# Nanobody designs against a DUF6894 family protein

The target was a DUF6894 family protein from Mesorhizobium sp. ES1-1.

Target sequence: MARYYFDYFDSEDVPIPDTDGADLPSFHAAKNEAVKALSGLAGDIRLNGRHRVLQFTIRDDGGRELCLVSLQLEVQPL

Starting nanobody (VHH), numbered sequentially along the chain: QVQLAESGGGLVQAGGSLRLSCAASGRPLKPITMGWFRQAPGKERDFVAGILGVLSIKYYADSVKGRFTITRDNYKNTLYLQMDSLKPEDTAVYYCKGKYTDEELDEEIDVWGQGTLVTVSS

Predicted starting complex, target first:
């Protein structure tokens, strides 16, 4: 078990730092939680314009940024 | 439309506790985020605490971490803020905010409550 922090970014909103964190069995589990969360959020948002980025930065208990999990939506004219 | 109503504010002495409630009413919408903000006299509205709905991850401003607890009752559509170890600098009008998906209009909307005053005396 280790504590991980999920800082949330939405290109159409203000960033939300995770100050509480969550205890998870592994870094792999933390990445999976971020992916699940982004997938759920993608269904709830409404694209305004051609581009939207939703992402979590995962930090460990020491404040080190371990990875960035990103979901990008684009509508390109053809 | 969704409406938000705060309650539970009041006068309390430093070191005391209050519990704020934010009841959602009107057309049921899916919340993306919900949270609490506060505005002290002459200051801008500051973030206090929030919940990212899909994960129920809780976020706190550094100034309240360890003293305030945000919770949500999905059955009652009510957001709570438990405020412990209150300090005079916590004196402010507290606002509830929700960001929602309106599936009929295919839009995101922000909804604010009217605010509830919290006064912490020294």
């Amino acid at each position: 078990m280790a504590r991980y922090y999920f800082d949330y970014f939405d290109s159409e909103d203000v960033p939300i730092p995770d100050t509480d964190g969550a205890d998870l069995p592994s870094f792999h589990a933390a990445k999976n939680e971020a992916v699940k969360a982004l997938s759920g959020l993608a269904g709830d948002i409404r694209l305004n314009g051609r581009h939207r980025v939703l992402q979590f930065t995962i930090r460990d208990d020491g404040g080190r940024e371990l990875c960035l999990v990103s979901l990008q939506l684009e509508v390109q004219p053809l | 439309q969704v409406q938000l109503a705060e309650s539970g504010g009041g006068l309390v002495q430093a070191g005391g506790s209050l519990r704020l409630s934010c009841a959602a009413s009107g057309r049921p919408l899916k919340p993306i985020t919900m949270g609490w903000f506060r505005q002290a006299p002459g200051k801008e509205r500051d973030f206090v605490a929030g919940i990212l709905g899909v994960l129920s991850i809780k976020y706190y401003a550094d100034s309240v971490k360890g003293r305030f607890t945000i919770t949500r009752d999905n059955y009652k559509n009510t957001l709570y803020l438990q405020m412990d170890s209150l300090k005079p600098e916590d004196t402010a009008v507290y606002y509830c905010k929700g960001k929602y998906t309106d599936e009929e209009l295919d839009e995101e909307i922000d909804v604010w409550g009217q605010g509830t005053l919290v006064t912490v005396s020294s």

All structures and effects described here were predicted by computation, and none was measured.

## 1. L52W/D106Q

L52W/D106Q was predicted to destabilize the complex relative to the starting nanobody. It enlarged a hydrophobic side chain in CDR2 and removed a negative charge from CDR3. Neither sequence could be placed reliably on the target, so contacts offered no explanation. The starting nanobody remained the current lead.

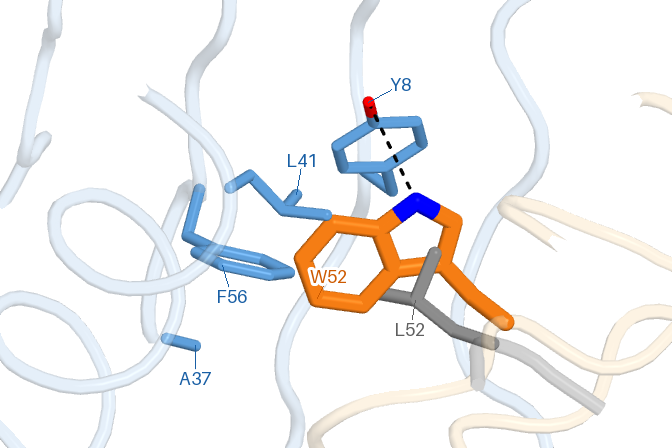
L52W is shown near target Y8, A37, L41 and F56, with the old side chain gray, the new one orange and target residues blue. These views use one predicted model apiece and draw its polar contacts as dashes; only those that persist from model to model count as bonds in the text.

## 2. V54D/T101H/E103Y/E108H

V54D/T101H/E103Y/E108H underperformed the current lead in silico. The design added a carboxylate to CDR2, replaced a CDR3 threonine with histidine and exchanged CDR3 glutamates for ring-bearing residues. Its binding mode was again uncertain, and the decline could not be traced to any one mutation.

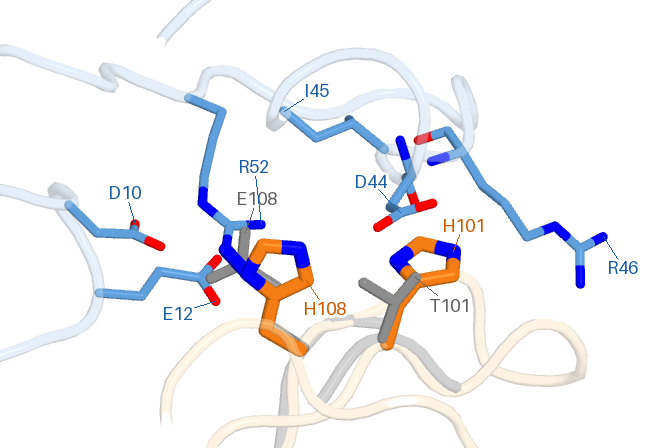
T101H and E108H are shown near target D10, D44, R46 and R52, with the old binder laid onto the new pose.

## 3. I57F

With I57F in CDR2, predicted affinity rose. The nanobody now had a well-defined pose, in which its F57 lay against F6 and F56 on the target's strands and E33 and A37 on its helix. The larger aromatic side chain probably supplied an anchor on this mostly nonpolar patch. The design became the current lead.

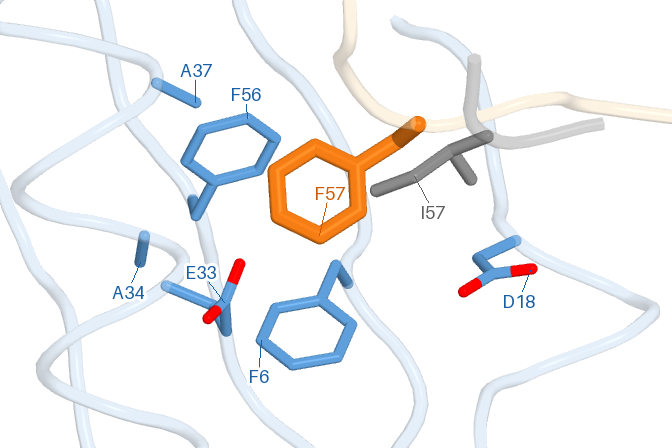
I57F is shown with target F6, E33, A37 and F56.

## 4. L52V/T101Q

L52V/T101Q was predicted to destabilize the complex severely. In the current lead, binder L52 rested on target Y8, L41 and F56, while binder T101 hydrogen-bonded to the backbone of target D44 and lay against D44 and R46. The variant had no reliable pose. Valine may have been too short for the hydrophobic patch, or glutamine too long for the backbone bond, and the design did not distinguish these possibilities.

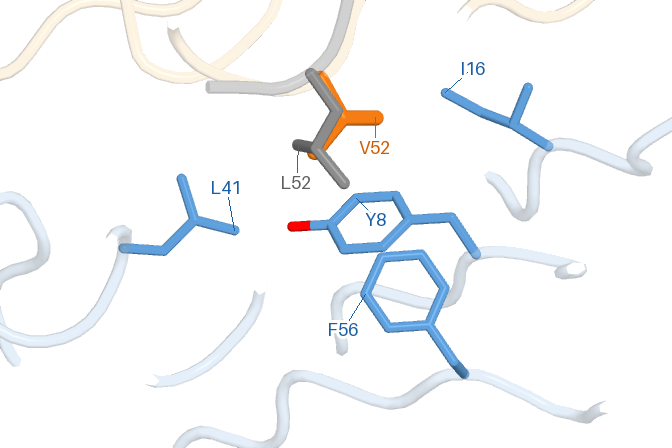
L52V is shown with target Y8, I16, L41 and F56.

## 5. F57V/Y59H

F57V/Y59H outperformed the current lead in silico and replaced it. The pose shifted, and binder position 57 left the patch around target F6 and F56 for the loop residues I16 and D18. Binder Y59 had hydrogen-bonded to the backbone of target F6 and touched I16 and D18, whereas H59 lay on P17 and bonded to its backbone and to T19.

Elsewhere, binder V54 gained target A37 and L41, and binder L52 exchanged L41 for I16. Binder Y60 and D62 lost contact with target D20 and T19, respectively. The benefit probably came from this reseating of CDR2 as a whole.

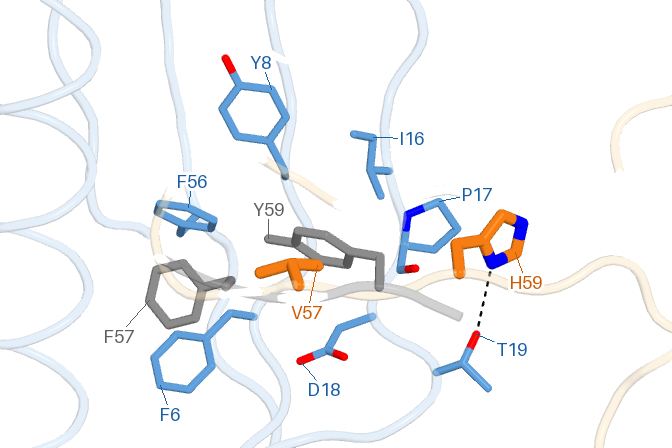
F57V and Y59H are shown with target F6, I16, P17, D18, T19 and F56.

## 6. P28T/E107A/I109V/D110Y

P28T/E107A/I109V/D110Y was predicted to stabilize the complex and became the current lead. Binder positions 28 (CDR1) and 109 (CDR3) had no persistent target contact before or after, and position 107 only grazed target R46. Binder Y110 formed a hydrogen bond to target D13 that D110 had lacked, while binder K99 came close to the similarly charged target R52. The new bond and the removal of acidic residues facing an acid-rich target were plausible contributors, but no mutation was isolated.

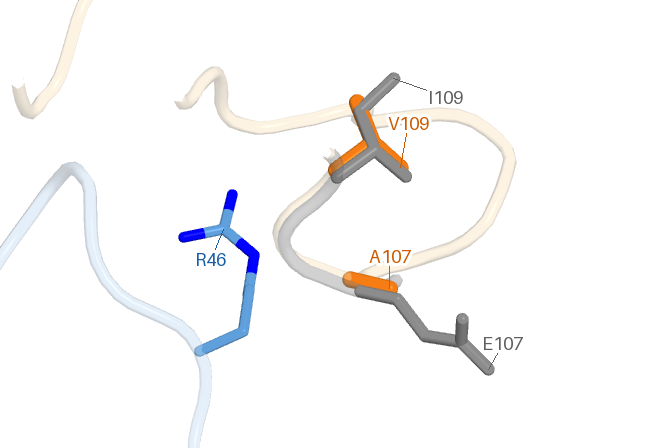
E107A and I109V are shown with target R46.

## 7. V54R/V57F/E103W/A107E

Predicted affinity fell sharply with V54R/V57F/E103W/A107E, and the pose became uncertain. In the current lead, binder V54 contacted target A37 and L41, V57 touched target D18, and E103 formed a salt bridge with target R46, which A107 barely reached. A charge at the nonpolar helix contact and the removal of the salt bridge were both likely costs. Phenylalanine at 57 had helped in design 3, but in a different pose and sequence.

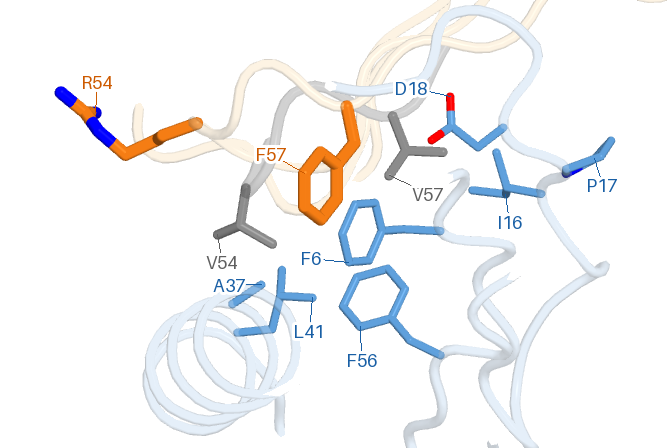
V54R and V57F are shown with target F6, D18, A37, L41 and F56.

## 8. I32L/V54F

I32L/V54F was expected to hurt binding. In CDR1, binder L32 stayed against target D44, as I32 had. Binder F54 only brushed target A37, whereas valine had sat against both A37 and L41, and binder K99 gained packing with target D13. The poorer fit on the helix suggested that the aromatic ring was too bulky there, although I32L may also have contributed.

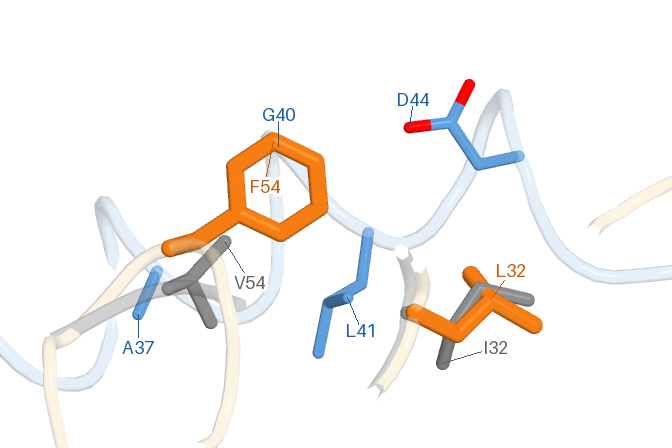
I32L and V54F are shown with target A37, G40, L41 and D44.

## 9. L55Y

The CDR2 mutation L55Y underperformed the current lead in silico. Binder L55 occupied the patch formed by target F6, E33, A37 and F56, where F57 had sat in design 3. Tyrosine lay on target A37 and L41 instead, and binder V54 lost both of these contacts. Binder I32 and L52 picked up target I45 and L41, respectively, but this apparently did not compensate for leaving the target's phenylalanines uncovered.

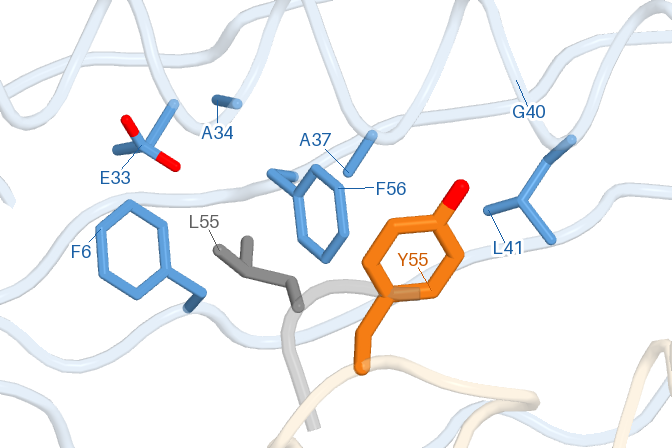
L55Y is shown with target F6, E33, A37, L41 and F56.

## 10. I32V/L52P/K99Y/D106L

I32V/L52P/K99Y/D106L was predicted to destabilize the complex greatly, and no dependable pose remained. In the current lead, binder I32 touched target D44, and binder L52 covered target Y8, I16 and F56. Binder K99 formed a salt bridge with target D13, despite lying near target R52, and binder D106 paired with target R46. The design removed these charge pairs, shortened nonpolar side chains and constrained the CDR2 backbone with proline, any of which could have mattered.

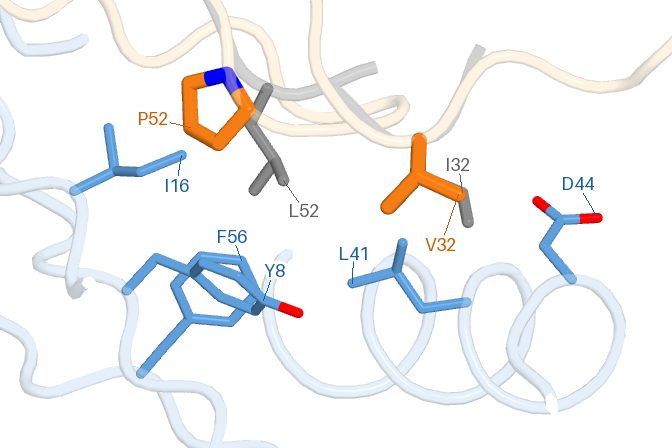
I32V and L52P are shown near target Y8, I16, L41, D44 and F56, with the variant laid onto the earlier design's pose.

## 11. K99N/A107Q

K99N/A107Q lowered predicted affinity. Binder N99 made a neutral hydrogen bond to target D13 in place of the lysine's salt bridge, and the like-charge approach to target R52 disappeared. Binder Q107, like alanine, hardly touched target R46. The attraction between lysine and aspartate therefore seemed to outweigh the nearby repulsion, with the caveat that K99N was not tested alone.

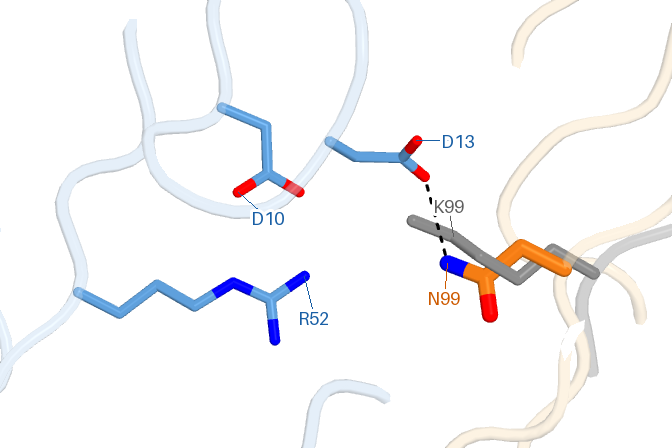
K99N is shown with target D10, D13 and R52.

## 12. V54M

V54M was expected to hurt the interaction. Binder V54 had rested on target A37 and L41, but methionine held no stable contact. Binder L52 gained target L41, and framework residue Y60 lost target T19. Because methionine is also hydrophobic, this single mutation suggested that the helix contact depended on the compact shape of valine.

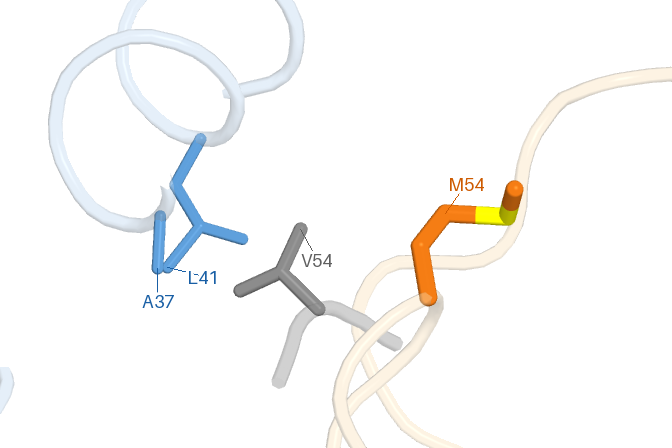
V54M is shown with target A37 and L41.

## 13. V54L/A107L

V54L/A107L fell far short of the current lead in silico. Like methionine, leucine at binder position 54 failed to stay on target A37 and L41, while binder L107 remained only marginally in touch with target R46. Binder L52 again gained target L41, and binder E108 lost its packing on target I45. The result fitted a preference for valine at 54, although A107L may have added to the loss.

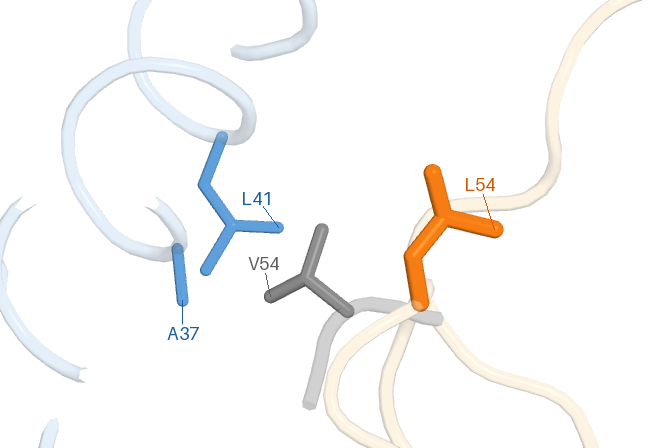
V54L is shown with target A37 and L41.

## 14. I32L/H59K

With I32L/H59K, predicted affinity dropped steeply. Binder I32 had contacted target D44, and binder H59 had lain on target P17 while hydrogen-bonding to T19, but the variant could not be positioned with confidence. Since the I32L-containing design 8 had kept its pose, H59K was the more likely cause. A flexible lysine may have been a poor substitute for a ring that both packed and hydrogen-bonded.

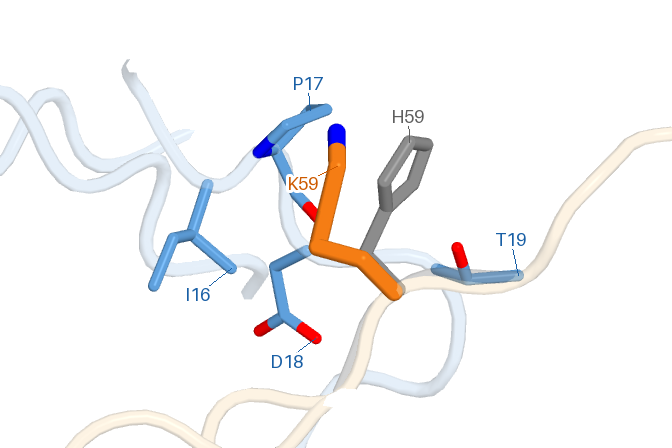
H59K is shown near target I16, P17, D18 and T19, with the variant laid onto the earlier design's pose.

## 15. K58R

K58R left predicted affinity essentially unchanged and was not carried forward. Both lysine and arginine at this CDR2 position hydrogen-bonded to target T19 through the binder backbone and lay against target D20. The exchange was probably tolerated because it preserved the charge and the bonds did not involve the binder side chain.

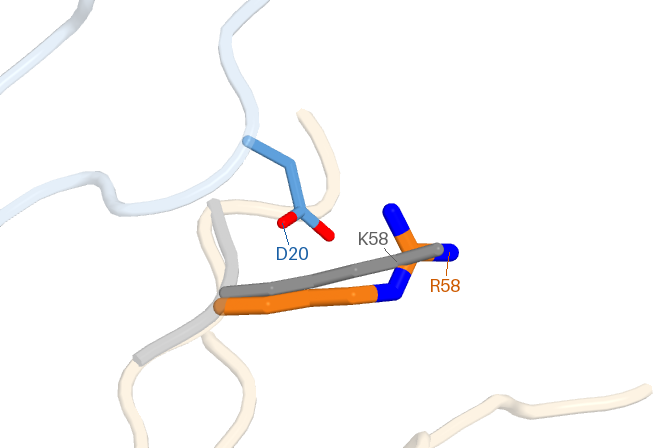
K58R is shown with target D20.

## 16. G53L

G53L was predicted to stabilize the complex substantially and became the current lead. Neither glycine nor leucine at this CDR2 position made a lasting target contact, so direct contacts did not explain the gain. Replacing a flexible glycine may have helped hold the neighboring binder residues L52, V54 and L55 in their bound arrangement.

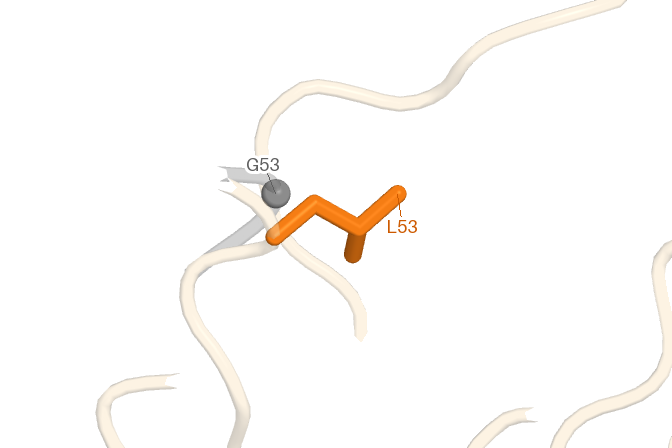
G53L is shown with no target residue close enough to be drawn.

## 17. I32R

I32R underperformed the current lead in silico. Binder I32 had rested on target D44, whereas arginine hydrogen-bonded to target Y8 and formed a salt bridge with D10, close to the positive charge of target R52. Binder K99 lost its own salt bridge with D10. New packing of binder V57, K99 and E108 on target F6, D13 and R46, respectively, was not enough. The arginine seemed to take over an existing charge pair while adding repulsion.

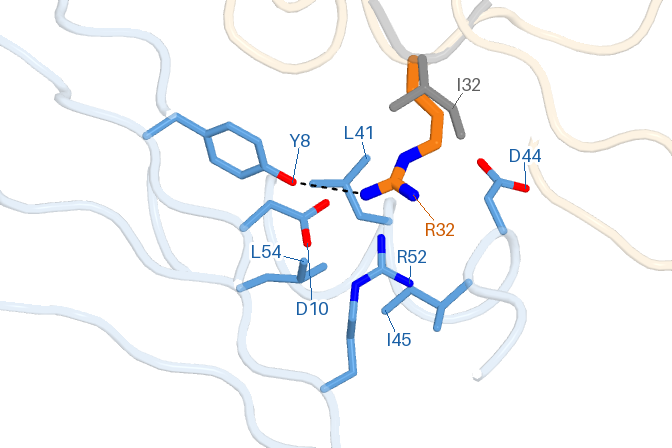
I32R is shown with target Y8, D10, D44 and R52.

## 18. L55E

L55E was expected to hurt binding severely. Of the leucine's partners on the target, F6, E33, A37 and F56, glutamate packed only on A37, and its carboxylate lay near that of E33. Binder K65 gained a contact with target T19. Loss of hydrophobic burial together with charge repulsion was the likely explanation, consistent with the cost of vacating this patch in design 9.

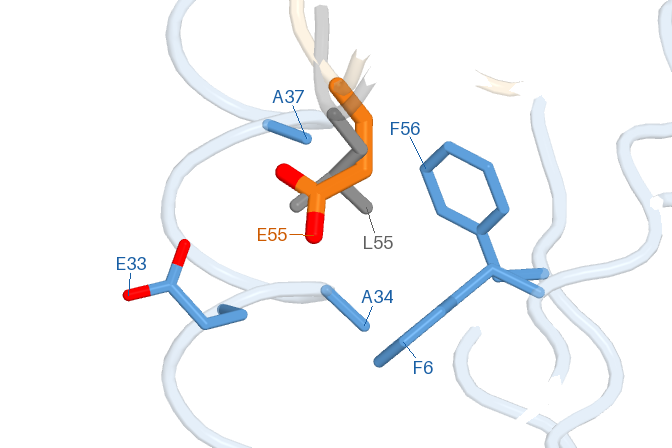
L55E is shown with target F6, E33, A34, A37 and F56.

## 19. T33A/V57I

Predicted affinity fell with T33A/V57I, and the current lead was retained. In CDR1, binder T33 had lightly touched target I16, and alanine made no consistent contact. Binder I57 kept the valine's contact with target D18 and also reached F6. These small changes did not clearly account for the decline, which could have come from either mutation.

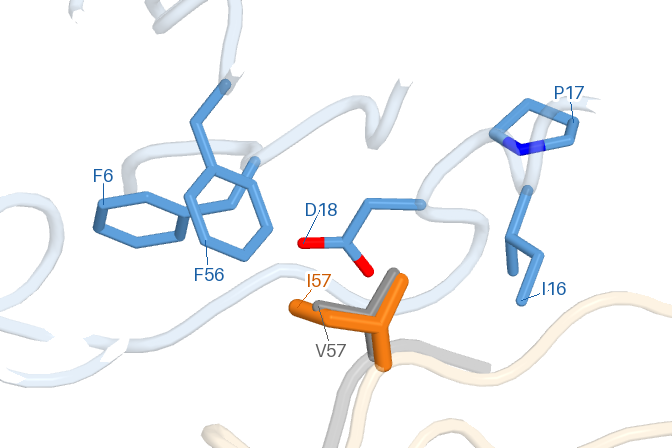
V57I is shown with target F6, I16, P17, D18 and F56.

## Final design and interface preferences

The best design overall was design 16, which carried P28T/G53L/I57V/Y59H/E107A/I109V/D110Y. It far outperformed the starting nanobody in silico and had a confidently predicted interface.

Final sequence: QVQLAESGGGLVQAGGSLRLSCAASGRTLKPITMGWFRQAPGKERDFVAGILLVLSVKHYADSVKGRFTITRDNYKNTLYLQMDSLKPEDTAVYYCKGKYTDEELDAEVYVWGQGTLVTVSS

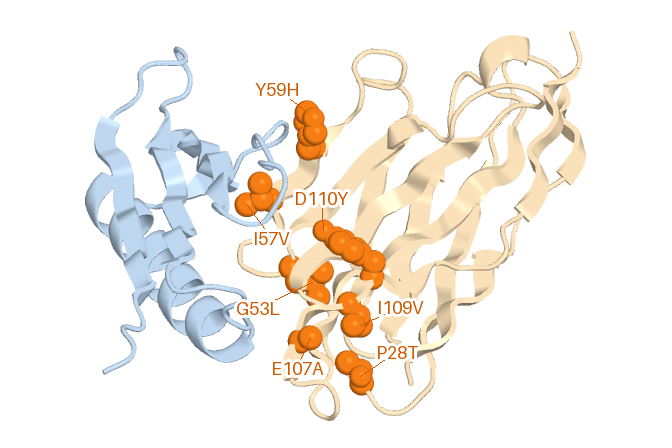
The final complex is shown with the target pale blue, the binder pale orange and side chains that differ from the start as orange spheres.

The predictions favored a hydrophobic CDR2 spanning the target's strands and helix. Binder L55 covered target F6, E33, A37 and F56, binder L52 covered Y8 and F56, and the small, branched V54 fitted against A37 and L41. Leucine was preferred over glycine at binder position 53 despite making no steady contact. Along the target loop, binder V57 lay on D18, the H59 ring on P17 and Y60 on T19. Lysine or arginine served at binder position 58, whose backbone bonded to target T19.

The favored CDR3 complemented the target's charges. Binder K99 paired with target D10 and D13, binder E103 and D106 with target R46, and binder E108 with target R52. Hydrogen bonds ran from binder T101 and E108 to the target backbone at D44 and R46, respectively, and from binder Y110 to target D13. In CDR1, K30 formed a salt bridge with target D44 and I32 packed against it.

The predictions argued against glutamate or tyrosine at binder position 55, longer or bulkier side chains at 54, and arginine at 32. Designs that replaced L52, exchanged H59 for lysine or removed the CDR3 charge pairs also fared poorly, although those mutations were only tested in combination. Overall, the predictions favored closely fitting nonpolar side chains on the target's hydrophobic patch, with opposite charges placed at its exposed aspartates and arginines.